Student: The target is the CpXC domain-containing protein from Dubosiella newyorkensis: MKARMFEIECPSCHETFFLMRDTYYVKGMDPIAEERLLNGSYFMHRCRKCDTIFTIYHPLLFRSPKKFNLIMSKKKQIETLDENEKQFVVNDPKDFIRLFRILVYEADLNVVDRLEKYLSNHGERLVEFESFDQEQGLFWFYVDHRLMAVRTKE

The starting minibinder is: WKFEFFIFFFGKFENFLKLKKKIKKDNDDDDDDDFLFKTMKELRKEVKKQKKKLMKNILYNKGGGNFSPWGSSDDD

Co-folded model of the target and the binder:
Amino acid sequence: MKARMFEIECPSCHETFFLMRDTYYVKGMDPIAEERLLNGSYFMHRCRKCDTIFTIYHPLLFRSPKKFNLIMSKKKQIETLDENEKQFVVNDPKDFIRLFRILVYEADLNVVDRLEKYLSNHGERLVEFESFDQEQGLFWFYVDHRLMAVRTKE
Amino acid sequence: WKFEFFIFFFGKFENFLKLKKKIKKDNDDDDDDDFLFKTMKELRKEVKKQKKKLMKNILYNKGGGNFSPWGSSDDD
Repeated sequence: MKARMFEIECPSCHETFFLMRDTYYVKGMDPIAEERLLNGSYFMHRCRKCDTIFTIYHPLLFRSPKKFNLIMSKKKQIETLDENEKQFVVNDPKDFIRLFRILVYEADLNVVDRLEKYLSNHGERLVEFESFDQEQGLFWFYVDHRLMAVRTKE
Repeated sequence: WKFEFFIFFFGKFENFLKLKKKIKKDNDDDDDDDFLFKTMKELRKEVKKQKKKLMKNILYNKGGGNFSPWGSSDDD
């Protein structure tokens, strides 16, 4: 619940503007923000002057009590708030969204990593983790903007 | 580890691109964050529908680990 003012520059037209953004969330505090994180729009912004859609960066802590803390930071300052909450630190909005989905759907990070590497075929395909279905054991990905399901046999 | 793959290439994102062009064309003064949120929300609704369709294919097919969107010849 800490709102901060951020100065942002459009990478295309170099217009500067200010955004007010919260830098701290607890699960359940802002369902709209959580939906924006899950759908990938949270860090996206459209320049009002030139309509370029680009990614903004700002520090962010998302806390899920008794489960995890997900931190966006250029610095690694990690203080454990609760011993039952695993700490994850990223420095890029794309990685934040990816890890948020992994943690919320409770997918195995190592399995997602291996599947992403396999599906990317040495970087030739664009791969994005979408969700994990625990009941069916299915990992859902976008591969070159097309939906794909993968099942683990473990 | 070993994985069984049910690999389906469904869910063209042409609707997302079409919606993106329409919104850019029709909207001058809308809140930028609200526009992107609504666009991605519509995409997630479509993805959920595609998952239901693909899940029917998964339930009818026993085999995995192929790239056929219509099931595996190894089901037999």

Tutor: Every structure and binding outcome here is a computed prediction, not a measurement.

Student: Could M55I give the binder a tighter hold?

Tutor: Yes, a tighter predicted hold, so it becomes the incumbent. On the binder's second helix, isoleucine keeps methionine's contacts with target Q136, L138 and W140. A stiffer, branched side chain may suit this largely greasy patch.

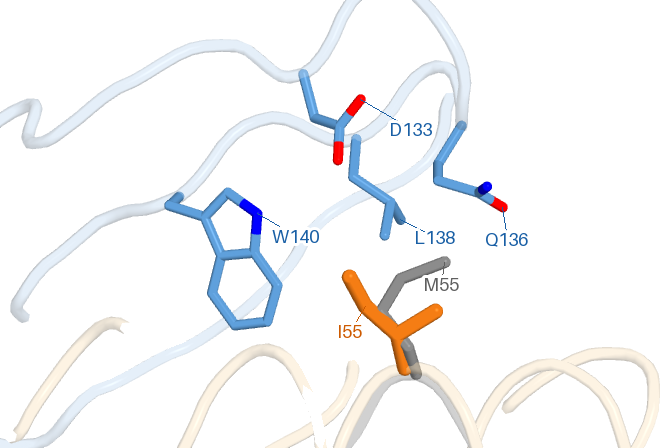
M55I beside target D133, Q136, L138 and W140, with the old side chain gray, the new orange and target residues blue. The close-ups each come from a single predicted structure, whose polar contacts are dashed; the text counts only contacts that most of the models share.

Student: Does the L54Y mutant bind less well than the incumbent?

Tutor: Yes, less well in the prediction. Next door on that helix, leucine rests against target W140, while tyrosine only grazes it. The compact aliphatic shape probably fits better.

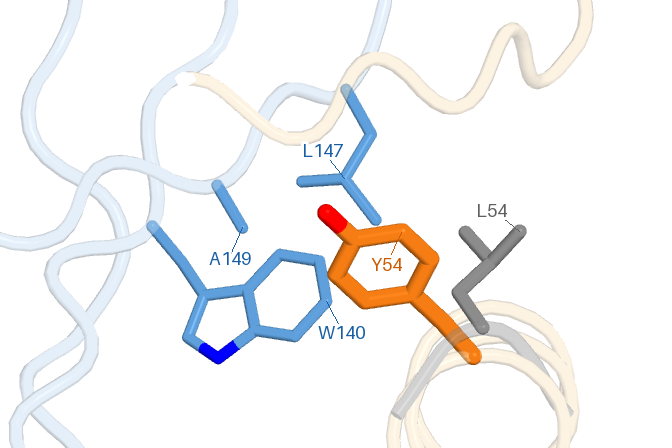
L54Y near target W140, L147 and A149.

Student: Does E4T+D33Y+I58Y make a better or a worse binder?

Tutor: A worse one, as modelled. On the binder's strand, T4 keeps the backbone hydrogen bond to target R151 but loses the salt bridge. In the second helix, Y33 trades polar bonds with target R21 and H45 for contact with I32 and R36, and Y58 leaves target L138. Any of these could be responsible.

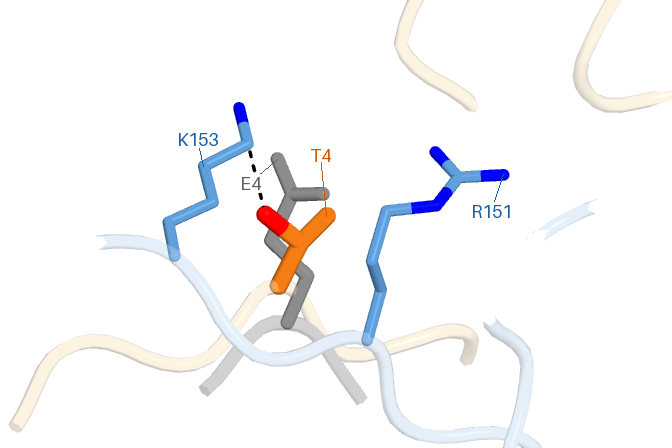
E4T near target R151 and K153.

Student: Does E4Q make the association less stable?

Tutor: Yes, it is predicted to be less stable. The binder shifts, and glutamine keeps none of glutamate's contacts with target R151 and K153. Since the two are similar in size, negative charge seems to matter beside these basic residues.

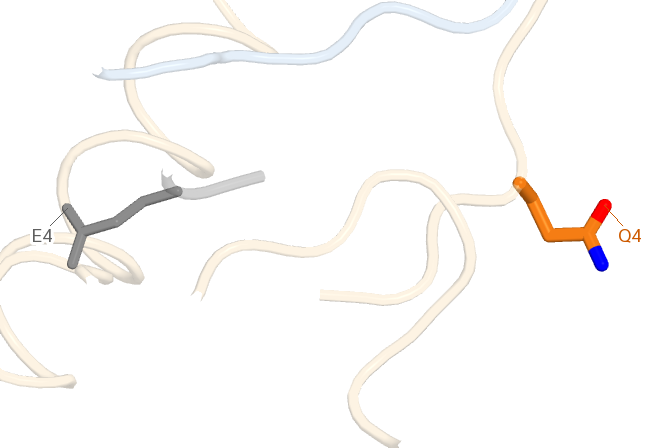
E4Q, with the old binder laid onto the new pose and no target residue close enough to draw.

Student: Rate K2Y+F16S+F37L as a modification.

Tutor: Very harmful, most likely: the prediction finds no reliable placement for the binder. Previously, K2 made a backbone bond with target K153, F37 covered target I32, E35 and R36, and F16 had no steady partner. The blame cannot be divided.

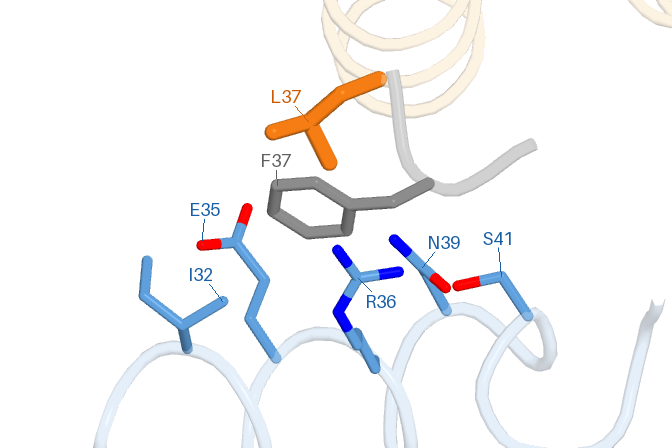
F37L, laid onto the earlier pose, near target I32, E35, R36, N39 and S41.

Student: Is F9W a gain, a loss or neutral?

Tutor: A predicted loss. Either ring in this binder loop only brushes target R146. Neighboring F8 loses target M148, so the larger ring may disturb the loop.

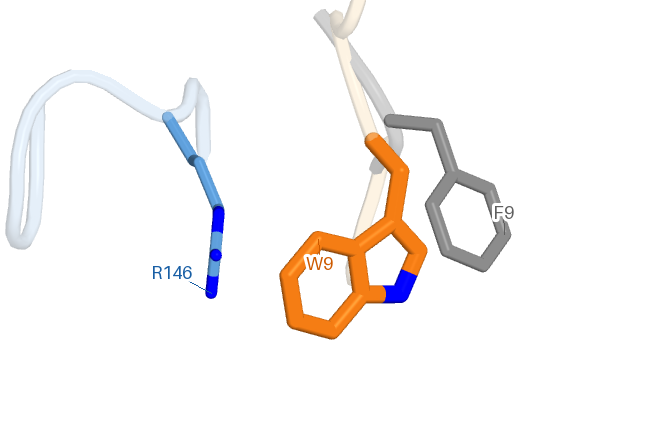
F9W near target R146.

Student: Could F6M+D32N+V47S tighten the hold?

Tutor: No, the modelled hold stays similar, and the incumbent stays. M6 preserves the strand's backbone bond to target A149. N32 replaces a salt bridge to target R46 with hydrogen bonds, while S47 weakens the contact with target L147. The swaps may be mild or may offset each other.

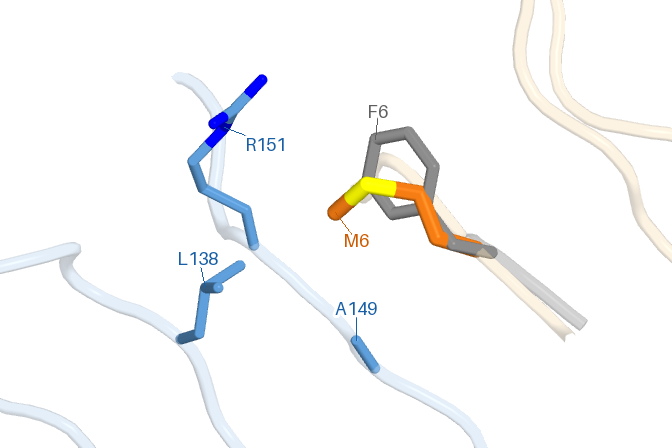
F6M near target L138, A149 and R151.

Student: Does D29E+R44K+W70I bind less well?

Tutor: Yes, it is expected to. In the second helix, K44 loses arginine's hydrogen bond to target Y105 and most contact with L38 and N39. The loop swaps give up target R125 at position 70 and a faint touch on R48 at position 29. No swap is isolated.

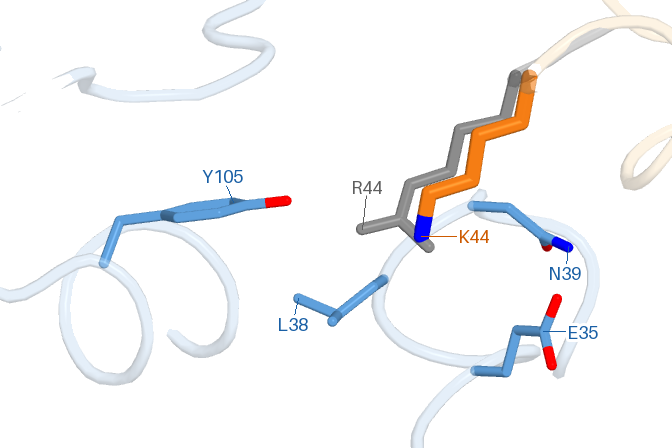
R44K near target E35, L38, N39 and Y105.

Student: Is the binder better or worse with D32S?

Tutor: Better, by prediction, and this is the new incumbent. Serine, early in the second helix, still touches target R46 but forms no salt bridge. That bridge is evidently dispensable, though the contacts don't explain the improvement.

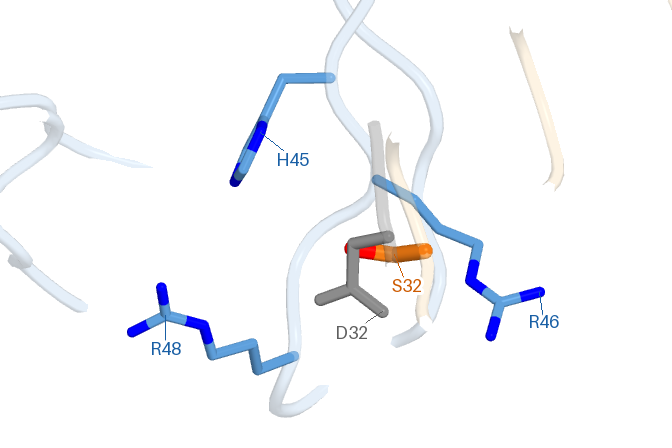
D32S near target H45, R46 and R48.

Student: Does F37D+L54Y+W70Q destabilize the association?

Tutor: Yes, the computed association is less stable, and the binder shifts. D37 pairs with target R36 but abandons I32 and E35. Y54 reaches target W140 and A149, and Q70 loses R125. L54Y was already unfavorable alone, so D37's share is uncertain.

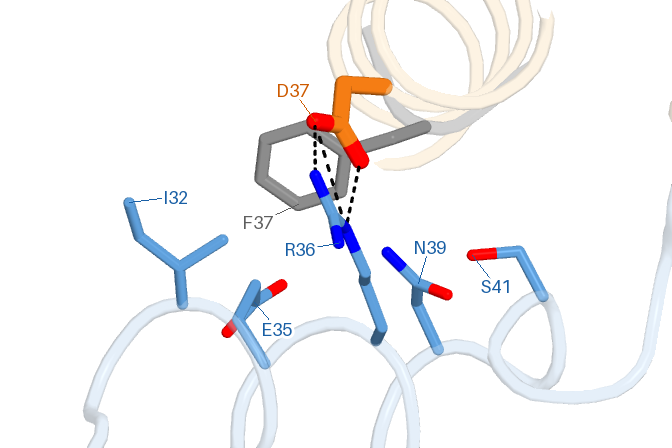
F37D near target I32, E35, R36, N39 and S41.

Student: How does K12R rate?

Tutor: Neutral, most likely, so it isn't kept. On the binder's first helix, arginine retains the salt bridge to target E128 and contacts with Y142 and H145. An added hydrogen bond to H145 brings no predicted benefit. Either long, positive side chain seems to serve.

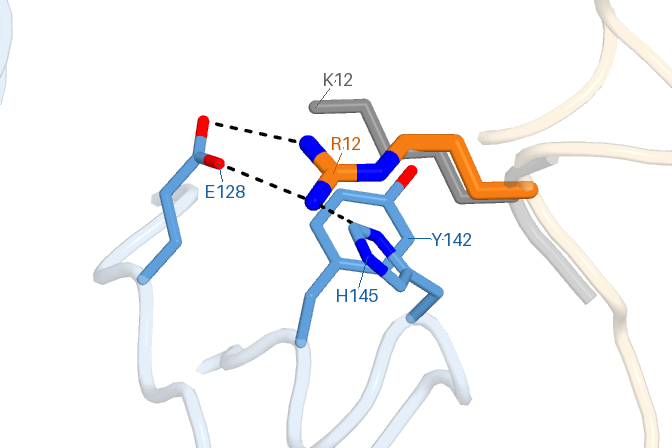
K12R near target E128, Y142 and H145.

Student: Label V47W as gain, loss or neutral.

Tutor: A large predicted loss. Valine in the second helix sits against target L147. Tryptophan meets Y142 instead, while binder F8 loses target M148 and A149, and binder F10 loses Y142. The bulky ring probably crowds out that loop.

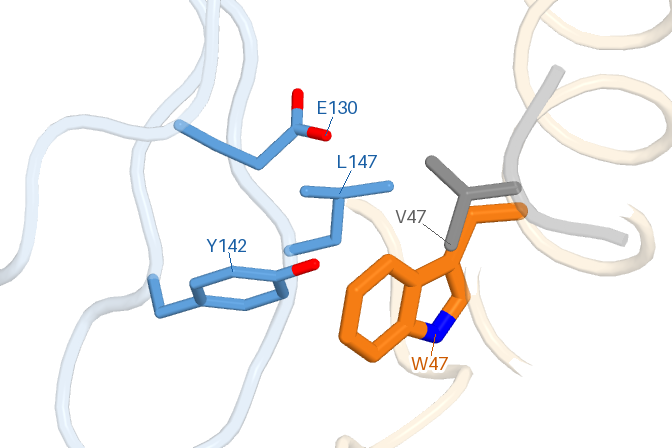
V47W near target E130, Y142 and L147.

Student: Could W1D+S32Y+F37I give a tighter hold?

Tutor: No, a looser one is predicted. D1 pairs with target R114 but approaches the like-charged E154. Y32 adds target D51, while I37 keeps only R36. Every mutant replacing F37 has fared worse, suggesting its broad ring matters, though other swaps always came along.

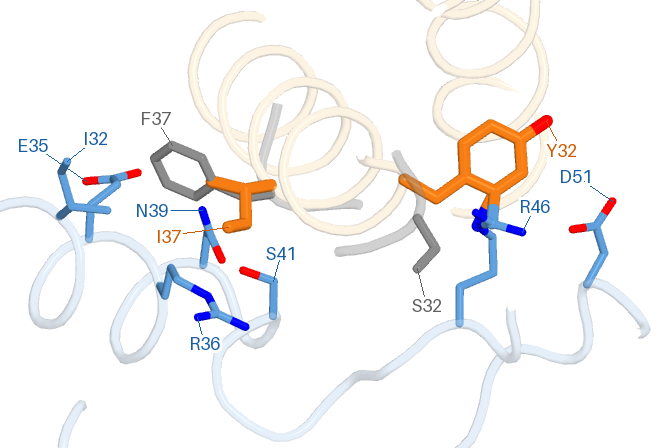
F37I and S32Y near target I32, E35, R36, N39, S41, R46 and D51.

Student: Does W1M+F8S+K20F bind less well?

Tutor: No, it is predicted to bind better and becomes the incumbent. Position 1 moves from target R114 to T152. S8 gives up target W140, M148 and A149 but keeps its backbone bond to L147. On the first helix, F20 lies against target R46 and I53, where lysine hardly reached. That nonpolar contact may help, but the credit belongs to the set.

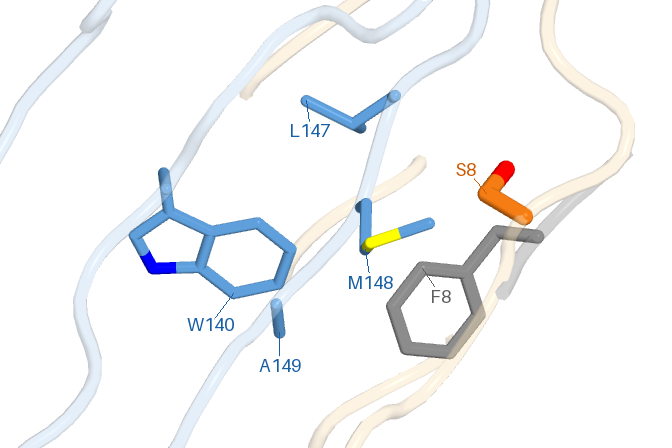
F8S near target W140, L147, M148 and A149.

Student: Better or worse with G11L+K12R+D74E?

Tutor: Much worse, as modelled. L11 gains a backbone bond to target H145, but R12 loses E128 and Y142, and binder F10 loses its backbone bond to target L147. Position 74 has no steady contact either way. K12R alone was neutral earlier, so I suspect the loop needs glycine's flexibility.

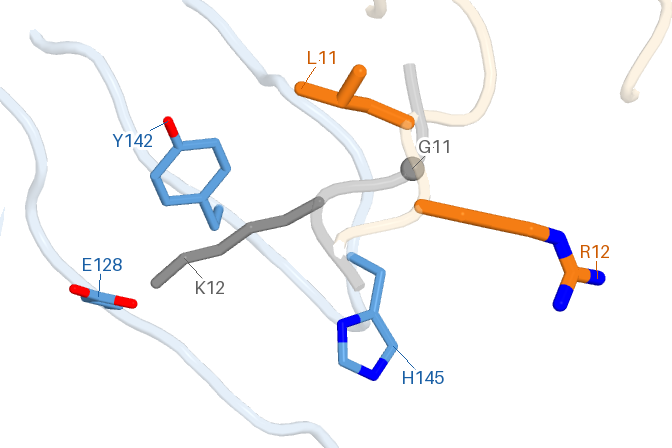
K12R and G11L near target E128, Y142 and H145.

Student: Does F9Y make the association less stable?

Tutor: No, predicted stability is about the same, and the incumbent stays. Tyrosine skims target R46's distant counterpart R146 just as phenylalanine does. An added hydroxyl seems easier to accommodate than tryptophan's extra ring.

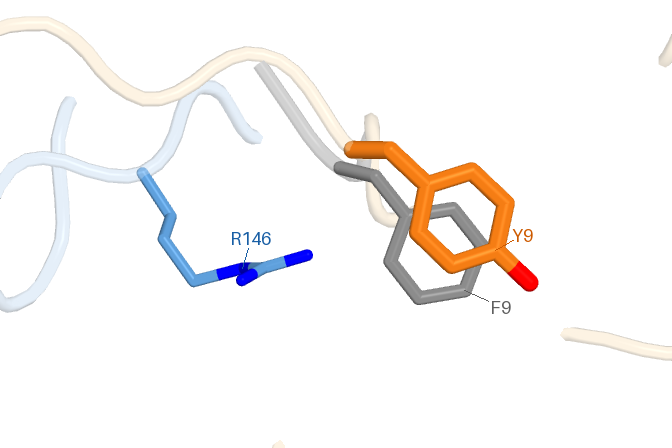
F9Y near target R146.

Student: Rate S8T+R44K+W70I.

Tutor: Beneficial, most likely, and the predicted gain makes it the incumbent. T8 adds a side-chain hydrogen bond to the backbone of target L147. K44 exchanges target L38 and Y105 for a salt bridge with E130, and I70 loses target Y118. R44K+W70I appeared in a losing mutant earlier, which hints at T8, but the surrounding sequence has changed too.

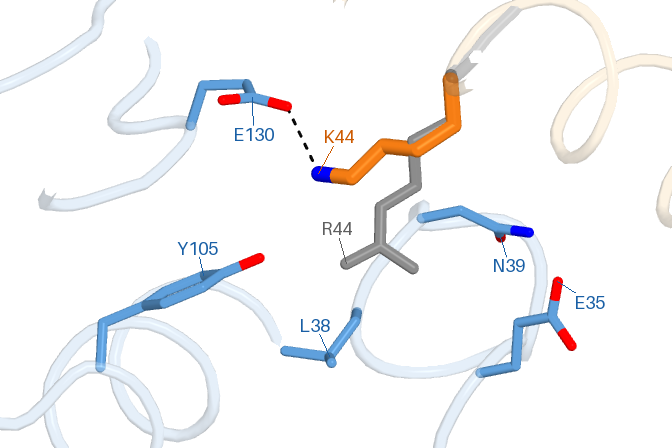
R44K near target E35, L38, N39, Y105 and E130.

Student: Gain, loss or neutral for F5I+G11L+L54Y?

Tutor: A large loss in the prediction. On the strand, I5 keeps target V150 and trades M148 for Y118. Y54 touches target W140 and A149. L11 again bonds to target H145, while binder T8 and F10 lose their backbone bonds to L147. That renews suspicion of G11L, though L54Y is unfavorable by itself.

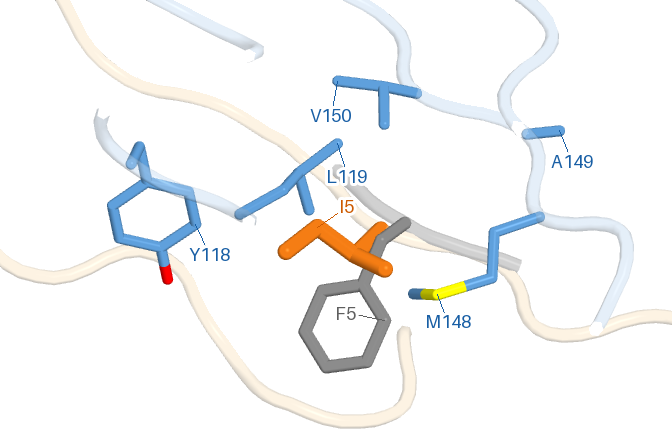
F5I near target Y118, L119, M148, A149 and V150.

Student: Which design is best overall?

Tutor: The one carrying W1M+F8T+K20F+D32S+R44K+M55I+W70I, predicted to bind far better than the start: MKFEFFITFFGKFENFLKLFKKIKKDNDDDDSDDFLFKTMKELKKEVKKQKKKLIKNILYNKGGGNFSPIGSSDDD

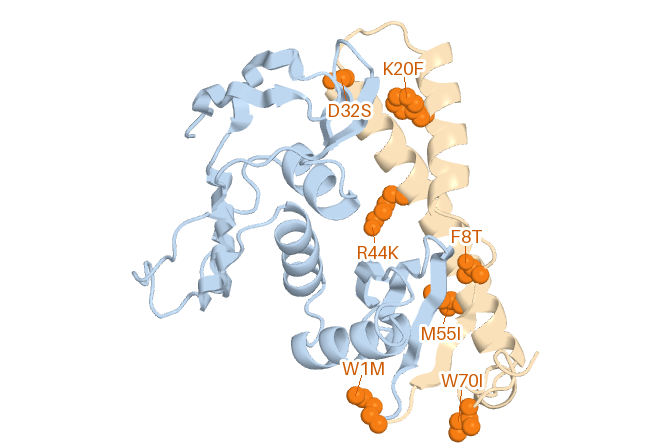
The final complex, target pale blue and binder pale orange, with side chains that differ from the start as orange spheres.

Student: What does this target want from a binder?

Tutor: The predictions favor a strand and loop whose backbone pairs with target K153, R151, A149 and L147, through binder positions 2, 4, 6, 8 and 10. Along that stretch they favor an acid at 4, a small hydroxyl side chain at 8 and probably glycine at 11, followed by a positive residue at 12 for target E128.

On the second helix, they favor serine at 32, probably phenylalanine at 37 over target I32, a small residue at 47, and leucine at 54 and isoleucine at 55 against target W140. The best model also sets binder F16 and L36 against target M44 and I53, and binder K44 and K51 against target E130, though none was tested alone.

They disfavor tryptophan at 9 or 47, tyrosine at 54, removing the charge at 4, and probably leucine at 11.